An arginine projected from a helix of the target, a positive charge set among tyrosines, leucines and isoleucines. The target was a recombinase family protein from Erysipelotrichales, possibly a single domain of it, and the binder was a 71-residue minibinder. Every structure and binding effect described here was predicted by computation, and none was measured.

Target sequence: MEKSKVFIYCRVSSCELRNLLDYQENTLRDLVCSINMNVVAVVKEVSNGKNSYTRGMQTLIHYISSQKIDSIAVYAQIRICIFNDLYAEFQMICDKYNVEIMTISSMKELYSIRLF

Starting binder: SNAAIIAYLLSQLKAMGYRKRKFFRFLARFQRQNPQVPPAVYEKVEMIVESILAYQDDEDEEDEEDSDFHQ

Predicted structure:
């Protein structure tokens, strides 16, 4: 009975809105717990979302390729990166290592199905 | 309503000439001045603005409104 291991990733593009990182983390923790999964890592960073070479994204990619996690929780797709082709490359990495990407909306949908 | 606040904040992006850094400084000030507005509003506005400005490459990370300057 081992719970799914979740990496929470939070990003904003401006240091002026750094407080939204805490809002993203808290919202994601609540949802991950509500679907009976286990948060094993959290990364919060300020970056423009235009490449994957940032410290936070490299940490996440390391957890994926080292098979330390089963899923990633983000507020929305754009929080991983702002370009669709870059996101598709990230999805391919996740698919290779059997890691699922979850968003607020996908986790809310799972929660609704289980309760009603 | 939250939708009205989002619409107002996005209208300010247009008024500021779609300058991302200037807008986010304004947004942060607005948030400090309006503690009753839920953080979900600012999260949504930040995501919308990031999406709108995704392919705008020529904004520097520094403030560039003042040509230069300086000393």
């Amino acid at each position: 009975m081992e719970k799914s291991k979740v990496f929470i990733y939070c990003r904003v593009s401006s240091c002026e809105l750094r407080n939204l990182l805490d809002y993203q983390e808290n919202t994601l923790r609540d949802l991950v717990c509500s679907i009976n999964m286990n948060v094993v890592a959290v990364v919060k960073e300020v970056s423009n979302g235009k490449n994957s070479y940032t410290r936070g994204m490299q940490t996440l990619i390391h957890y994926i390729s080292s098979q330390k996690i089963d899923s990633i929780a983000v507020y929305a797709q754009i929080r991983i990166c702002i370009f669709n082709d870059l996101y598709a490359e990230f999805q391919m990495i996740c698919d290779k290592y059997n890691v699922e990407i979850m968003t607020i909306s996908s986790m809310k949908e799972l929660y609704s199905i289980r309760l009603f | 309503s939250n939708a009205a606040i989002i619409a107002y904040l996005l209208s300010q992006l247009k008024a500021m000439g779609y300058r991302k850094r200037k807008f986010f400084r304004f947004l942060a000030r607005f948030q400090r001045q309006n503690p009753q507005v839920p953080p979900a509003v600012y999260e949504k506005v930040e995501m919308i603005v990031e999406s709108i400005l995704a392919y705008q490459d020529d904004e520097d990370e520094e403030d560039e409104e003042d040509s230069d300057f300086h000393q």

That arginine was the target's R79, and the binder's helix 3 faced it with E43, E46 and E50. Helix 2 lay against the target loop carrying S14, E16 and L17, while a binder loop reached the target's I82 and F83. Each trial mutated the working design, the best binder so far.

Trial 1 combined A40F and M47R in helix 3. A40 had only grazed the target's Y23, while M47 had packed against its Y75 and I78. With both present, the binder's hold was predicted to loosen greatly. No reliable pose emerged. Arginine may have been unwelcome on a greasy patch beside the target's own R79, or phenylalanine may have been too bulky.

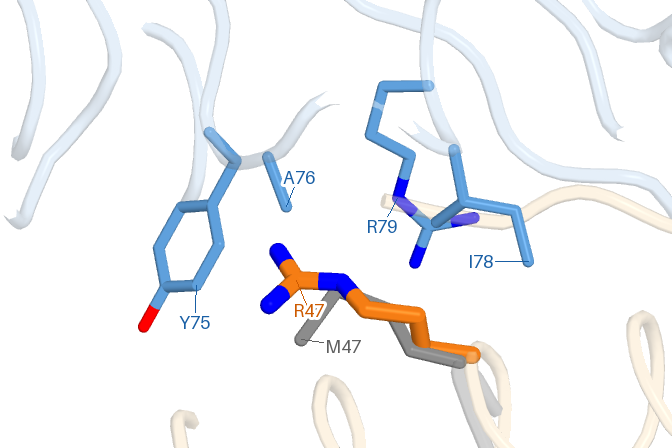
M47R overlaid on the earlier pose near target Y75, I78 and R79, with the old side chain gray, the new one orange and target residues blue. These views use one predicted model apiece and draw its polar contacts as dashes; some don't hold up in repeat predictions, and the text doesn't count them.

Trial 2 made E46G and D57K. E46 had hydrogen-bonded to the side chain and backbone of target S13, packed on L17 and L20, and formed a salt bridge with R79; D57, in a loop, had no lasting partner. The pair left a far weaker predicted binder, with no dependable placement. Glycine offers no side chain and destabilizes helices, making it the likelier culprit.

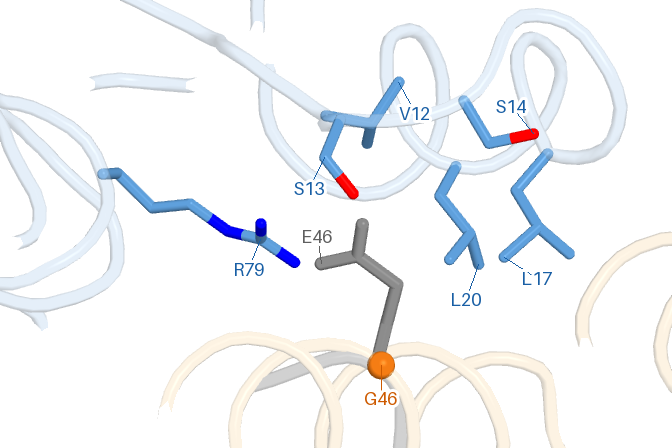
E46G overlaid on the earlier pose, with target S13, L17, L20 and R79.

Trial 3 paired F24I with E43Q. F24, in helix 2, had rested on target S14 and L17. E43 had packed on target Y23, Q24 and Y75, hydrogen-bonded to Q24 and paired with R79. Our calculations indicated that the mutations strongly disfavored complex formation, and the pose became uncertain. Glutamine keeps glutamate's shape without its charge, so a lost salt bridge was plausible, though F24I could have contributed.

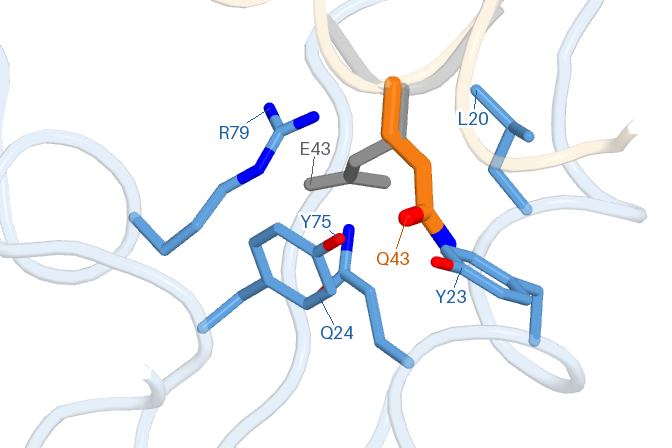
E43Q overlaid on the earlier pose, with target Y23, Q24, Y75 and R79.

Trial 4 introduced F24H, at the contact with target S14 and L17, and E46Q, at the link to S13 and R79. With these, the modelled binder bound much less avidly and found no convincing position. Another charge facing R79 had gone, and a more polar ring had replaced the one against L17; either could have mattered.

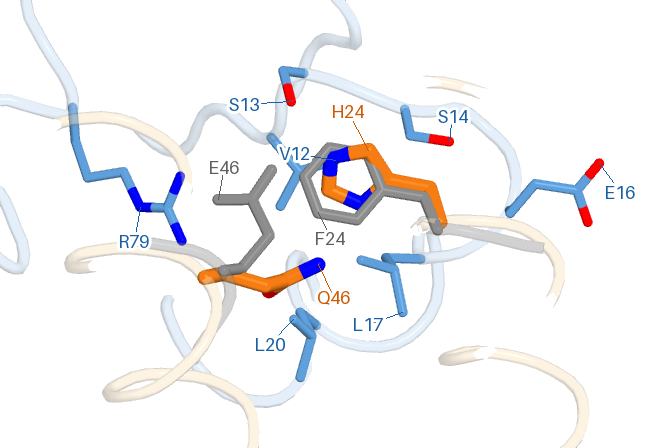
E46Q and F24H overlaid on the earlier pose, with target S13, S14, L17 and R79.

Trial 5 made Q31F and M47L. Q31, in helix 2, had hydrogen-bonded to target N19, and M47 had covered Y75 and I78. The computed consequence was weakened binding. F31 packed on target N19 and L20 without the hydrogen bond, L47 touched R79 instead of methionine's partners, and binder E46 lost contact with L20. Shorter, branched leucine perhaps could not reach where methionine had.

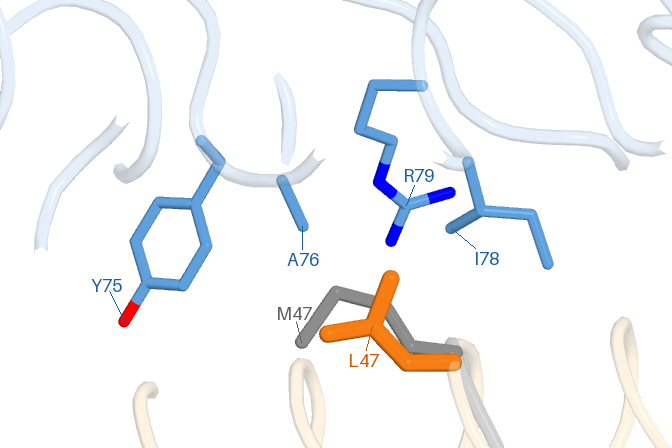
M47L beside target Y75, I78 and R79.

Trial 6 brought L27H and E43K. L27, in helix 2, had packed on target L17, and E43 had paired with R79. Provided both were present, the predicted grip slackened sharply, and no pose could be trusted. Lysine presumably turned attraction to R79 into repulsion, while histidine made a poorer partner for leucine.

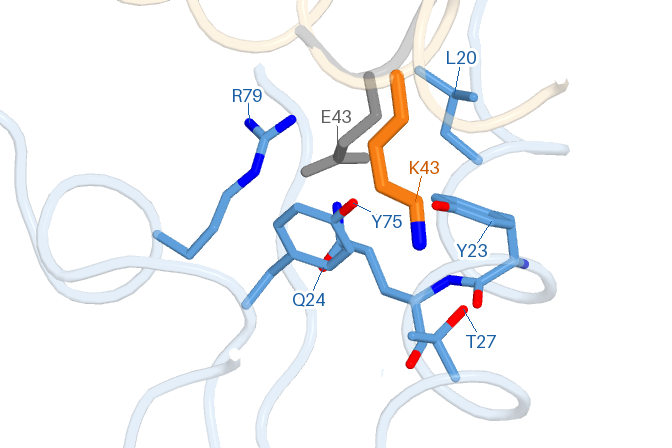
E43K overlaid on the earlier pose, with target Y23, Q24, Y75 and R79.

Trial 7 combined R25T and A54I. R25, in helix 2, had leaned on target E16, and A54, in the loop after helix 3, on I82. The mutations left the binder far weaker in prediction, without a clear pose. Threonine removed a positive charge near E16 and suits helices poorly, and isoleucine added bulk, but the cause remained unsettled.

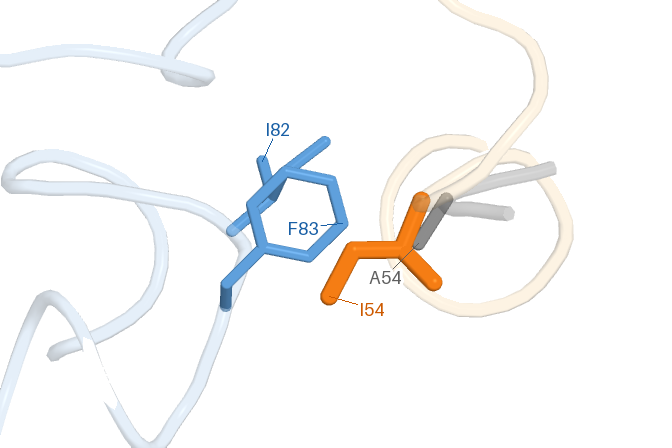
A54I overlaid on the earlier pose, with target I82 and F83.

Trial 8 made A28K, where alanine had touched target E16, and E43A, where glutamate had lain among Y23, Q24, Y75 and R79. The calculations indicated that complex formation was heavily disfavored, and gave no secure arrangement. Any attraction between the lysine and E16 apparently could not offset stripping position 43 of charge and reach.

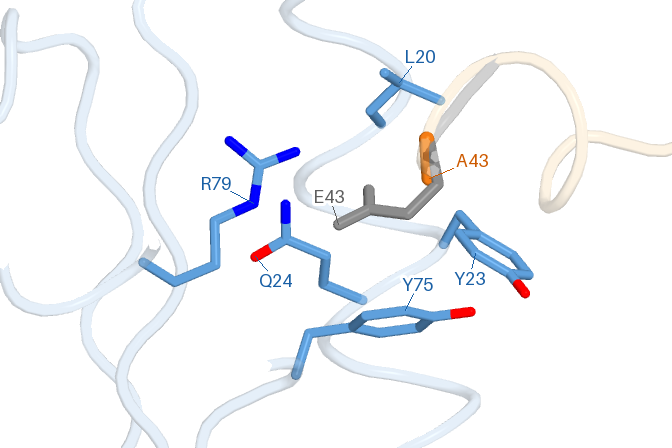
E43A overlaid on the earlier pose, with target Y23, Q24, Y75 and R79.

Trial 9 tested E43D, shortening the acid that met target Q24 and R79, with D57I at a loop position lacking a steady contact. So mutated, the binder was expected to bind far less avidly. Its placement was unreliable. Aspartate kept the charge, which pointed to side-chain length or to an indirect effect of isoleucine in the loop.

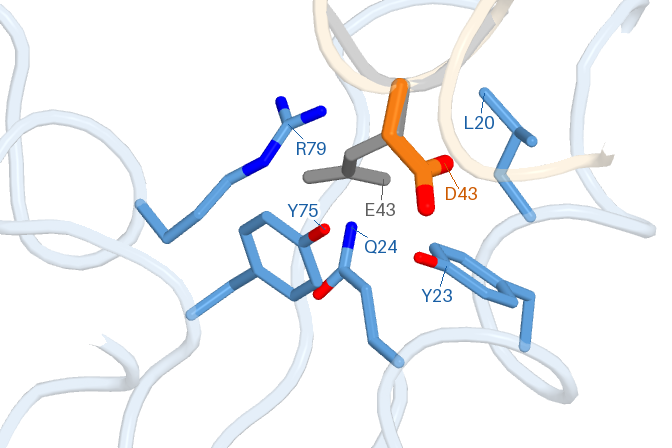
E43D overlaid on the earlier pose, with target Y23, Q24, Y75 and R79.

Trial 10 paired Q31N, at the hydrogen bond to target N19, with E43Y, at the salt bridge to R79. The predicted consequence was greatly weakened binding. N31 only brushed target N19 and L20, and binder E46 slipped off L20. Y43 packed on target L20, Y23, Q24 and Y75 and hydrogen-bonded to the backbone of that helix, but had no salt bridge. Extensive packing seemed a poor substitute for the charge.

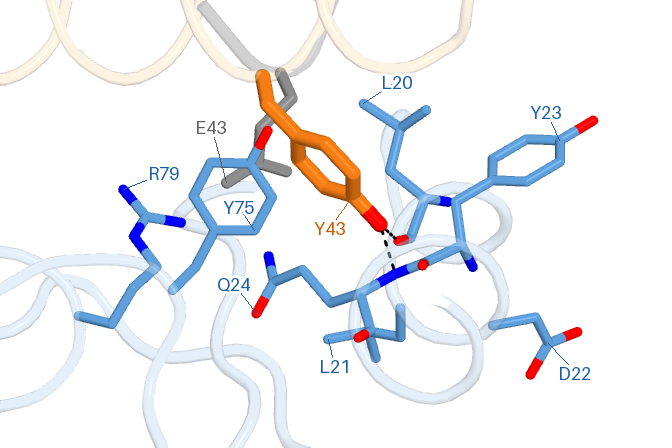
E43Y among target L20, Y23, Q24, Y75 and R79.

Trial 11 made F24V and H70N. F24 had lain on target S14 and L17, while H70, near the binder's C-terminus, had no steady partner. Provided both were present, the modelled hold tightened, and this became the working design. V24 kept S14 and L17 and added E16, while N70 stayed uninvolved. Binder R25 and A28 lost their packing on E16, and E46 its packing on L20. A compact hydrophobic residue may have seated helix 2 better, though H70N was not tested separately. The earlier substitutions at 24 had each come with the loss of a glutamate.

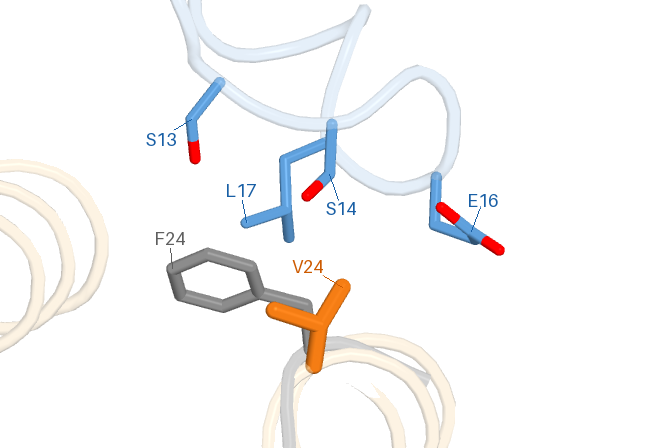
F24V against target S14, E16 and L17.

Trial 12 added A40L and E46L to the new working design. A40 had skimmed target Y23, and E46 had engaged S13, L17 and R79. The pair left a weaker predicted binder. L40 hardly reached target Y23 and Y75, and L46 packed on L17 and L20 without the polar bonds. Binder E50 picked up a hydrogen bond to S13, and A28 and A54 packed on target E16 and I82. These gains probably fell short of replacing glutamate's pairing with R79.

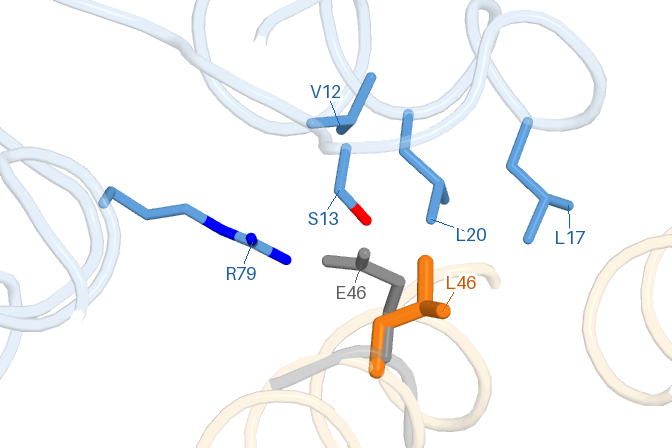
E46L with target S13, L17, L20 and R79.

Trial 13 made A28S and Q31M in helix 2. A28 now had only glancing contact with target E16 and L17, and Q31 hydrogen-bonded to N19. Our calculations indicated that the mutations favored complex formation, and both joined F24V and H70N in the working design. S28 hydrogen-bonded to the backbone of target E16, while M31 gave up N19 and lightly touched L17 and L20. Binder E46 regained L20 as Y42 lost it. Serine's small hydroxyl, well suited to an exposed loop backbone, was a plausible source of the gain, though methionine may have shared in it.

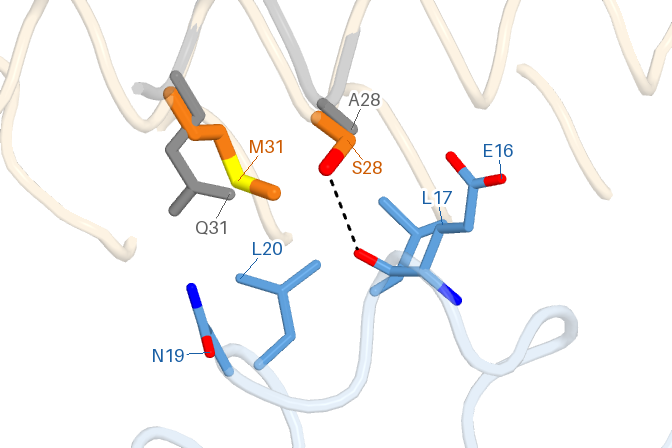
Q31M and A28S with target E16, L17, N19 and L20.

Trial 14 combined A40V and E50Y. A40 had sat at the fringe of target Y23 and Y75; E50 had formed salt bridges with R11 and R79 and packed on I82. With these mutations, the binder was predicted to bind much less avidly, and no firm pose resulted. Tyrosine likely failed to balance the neighboring arginines.

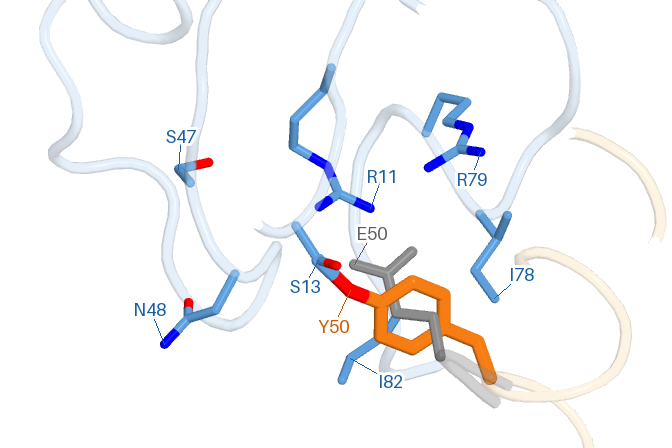
E50Y near target R11, R79 and I82.

Trial 15 made E43D and E50F, altering glutamates that had both paired with target R79, the latter also with R11. The computed consequence was severely weakened binding, with the binder's position unresolved. Shortening one acid and removing another probably left this basic patch poorly matched.

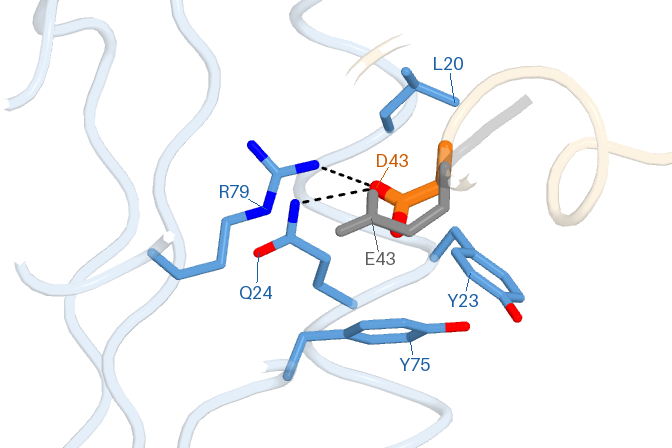
E43D with target Y23, Q24, Y75 and R79.

Trial 16 joined E43D to A54V. E43 had contacted target Y23, Q24, Y75 and R79, and the backbone of A54 now hydrogen-bonded to target K50. With both present, the predicted hold loosened. D43 kept Y23, the Q24 hydrogen bond and the R79 salt bridge, but lost packing on Q24 and Y75. V54 packed on target I82 and F83, and the links from binder positions 54 and 58 to K50 disappeared. Binder E46 traded L20 for V12 and the S13 backbone, while Y42 regained L20. Aspartate could therefore reach R79 here; thinner packing or the shifted loop may have been the cost.

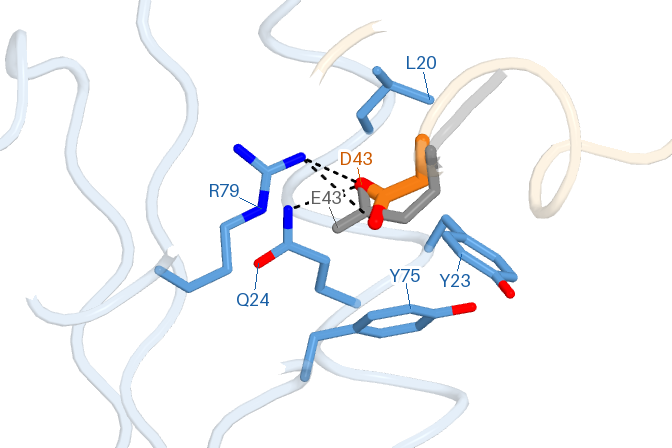
E43D beside target Y23, Q24, Y75 and R79.

Trial 17 made L27Q and A54I, where leucine had packed on target L17 and alanine's backbone had bonded to K50. The mutations left a weaker binder in the model. Q27 still touched L17, and I54 packed on target I82 and F83 without the K50 bond, while binder Y55 lost F83. Binder K20 gained a hydrogen bond to S13, Y42 regained target L20, and E46 moved from L20 to V12. Isoleucine may have displaced its neighbor, and polar glutamine probably suited L17 less well.

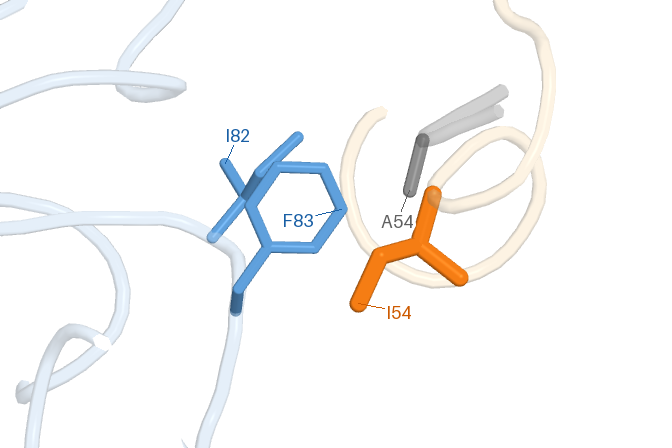
A54I beside target I82 and F83.

The best design was that of trial 13, carrying F24V, A28S, Q31M and H70N. It was predicted to bind far better than the start, with a confidently modelled interface.

Final binder: SNAAIIAYLLSQLKAMGYRKRKFVRFLSRFMRQNPQVPPAVYEKVEMIVESILAYQDDEDEEDEEDSDFNQ

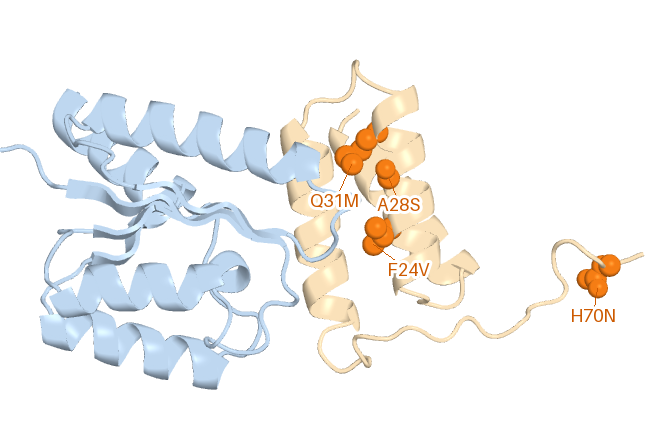
The final complex, with the target pale blue, the binder pale orange and side chains differing from the start as orange spheres.

Because mutations came in pairs, the preferences at single positions remained inferences. Above all, the predictions favored glutamates at binder positions 43, 46 and 50, surrounding target R79 and reaching Q24, S13 and R11 respectively. Every variant that altered one fared worse, even when the charge was kept or packing added. Beside them, the predictions favored methionine at 47 on target Y75 and I78, with P39 against Y23.

On helix 2, they favored compact valine at 24 and leucine at 27 against target L17, and serine at 28 for the E16 backbone; the hydrogen bond from 31 to N19 appeared dispensable. In the binder's loop, they favored alanine at 54, whose backbone joined that of Q56 and the charge of D58 in holding target K50, while D58 also bonded to N48 and Y55 covered F83. The changes to avoid, by these predictions, were removing acids or adding positive charge near R79 and, less certainly, enlarging the alanines at 40 and 54.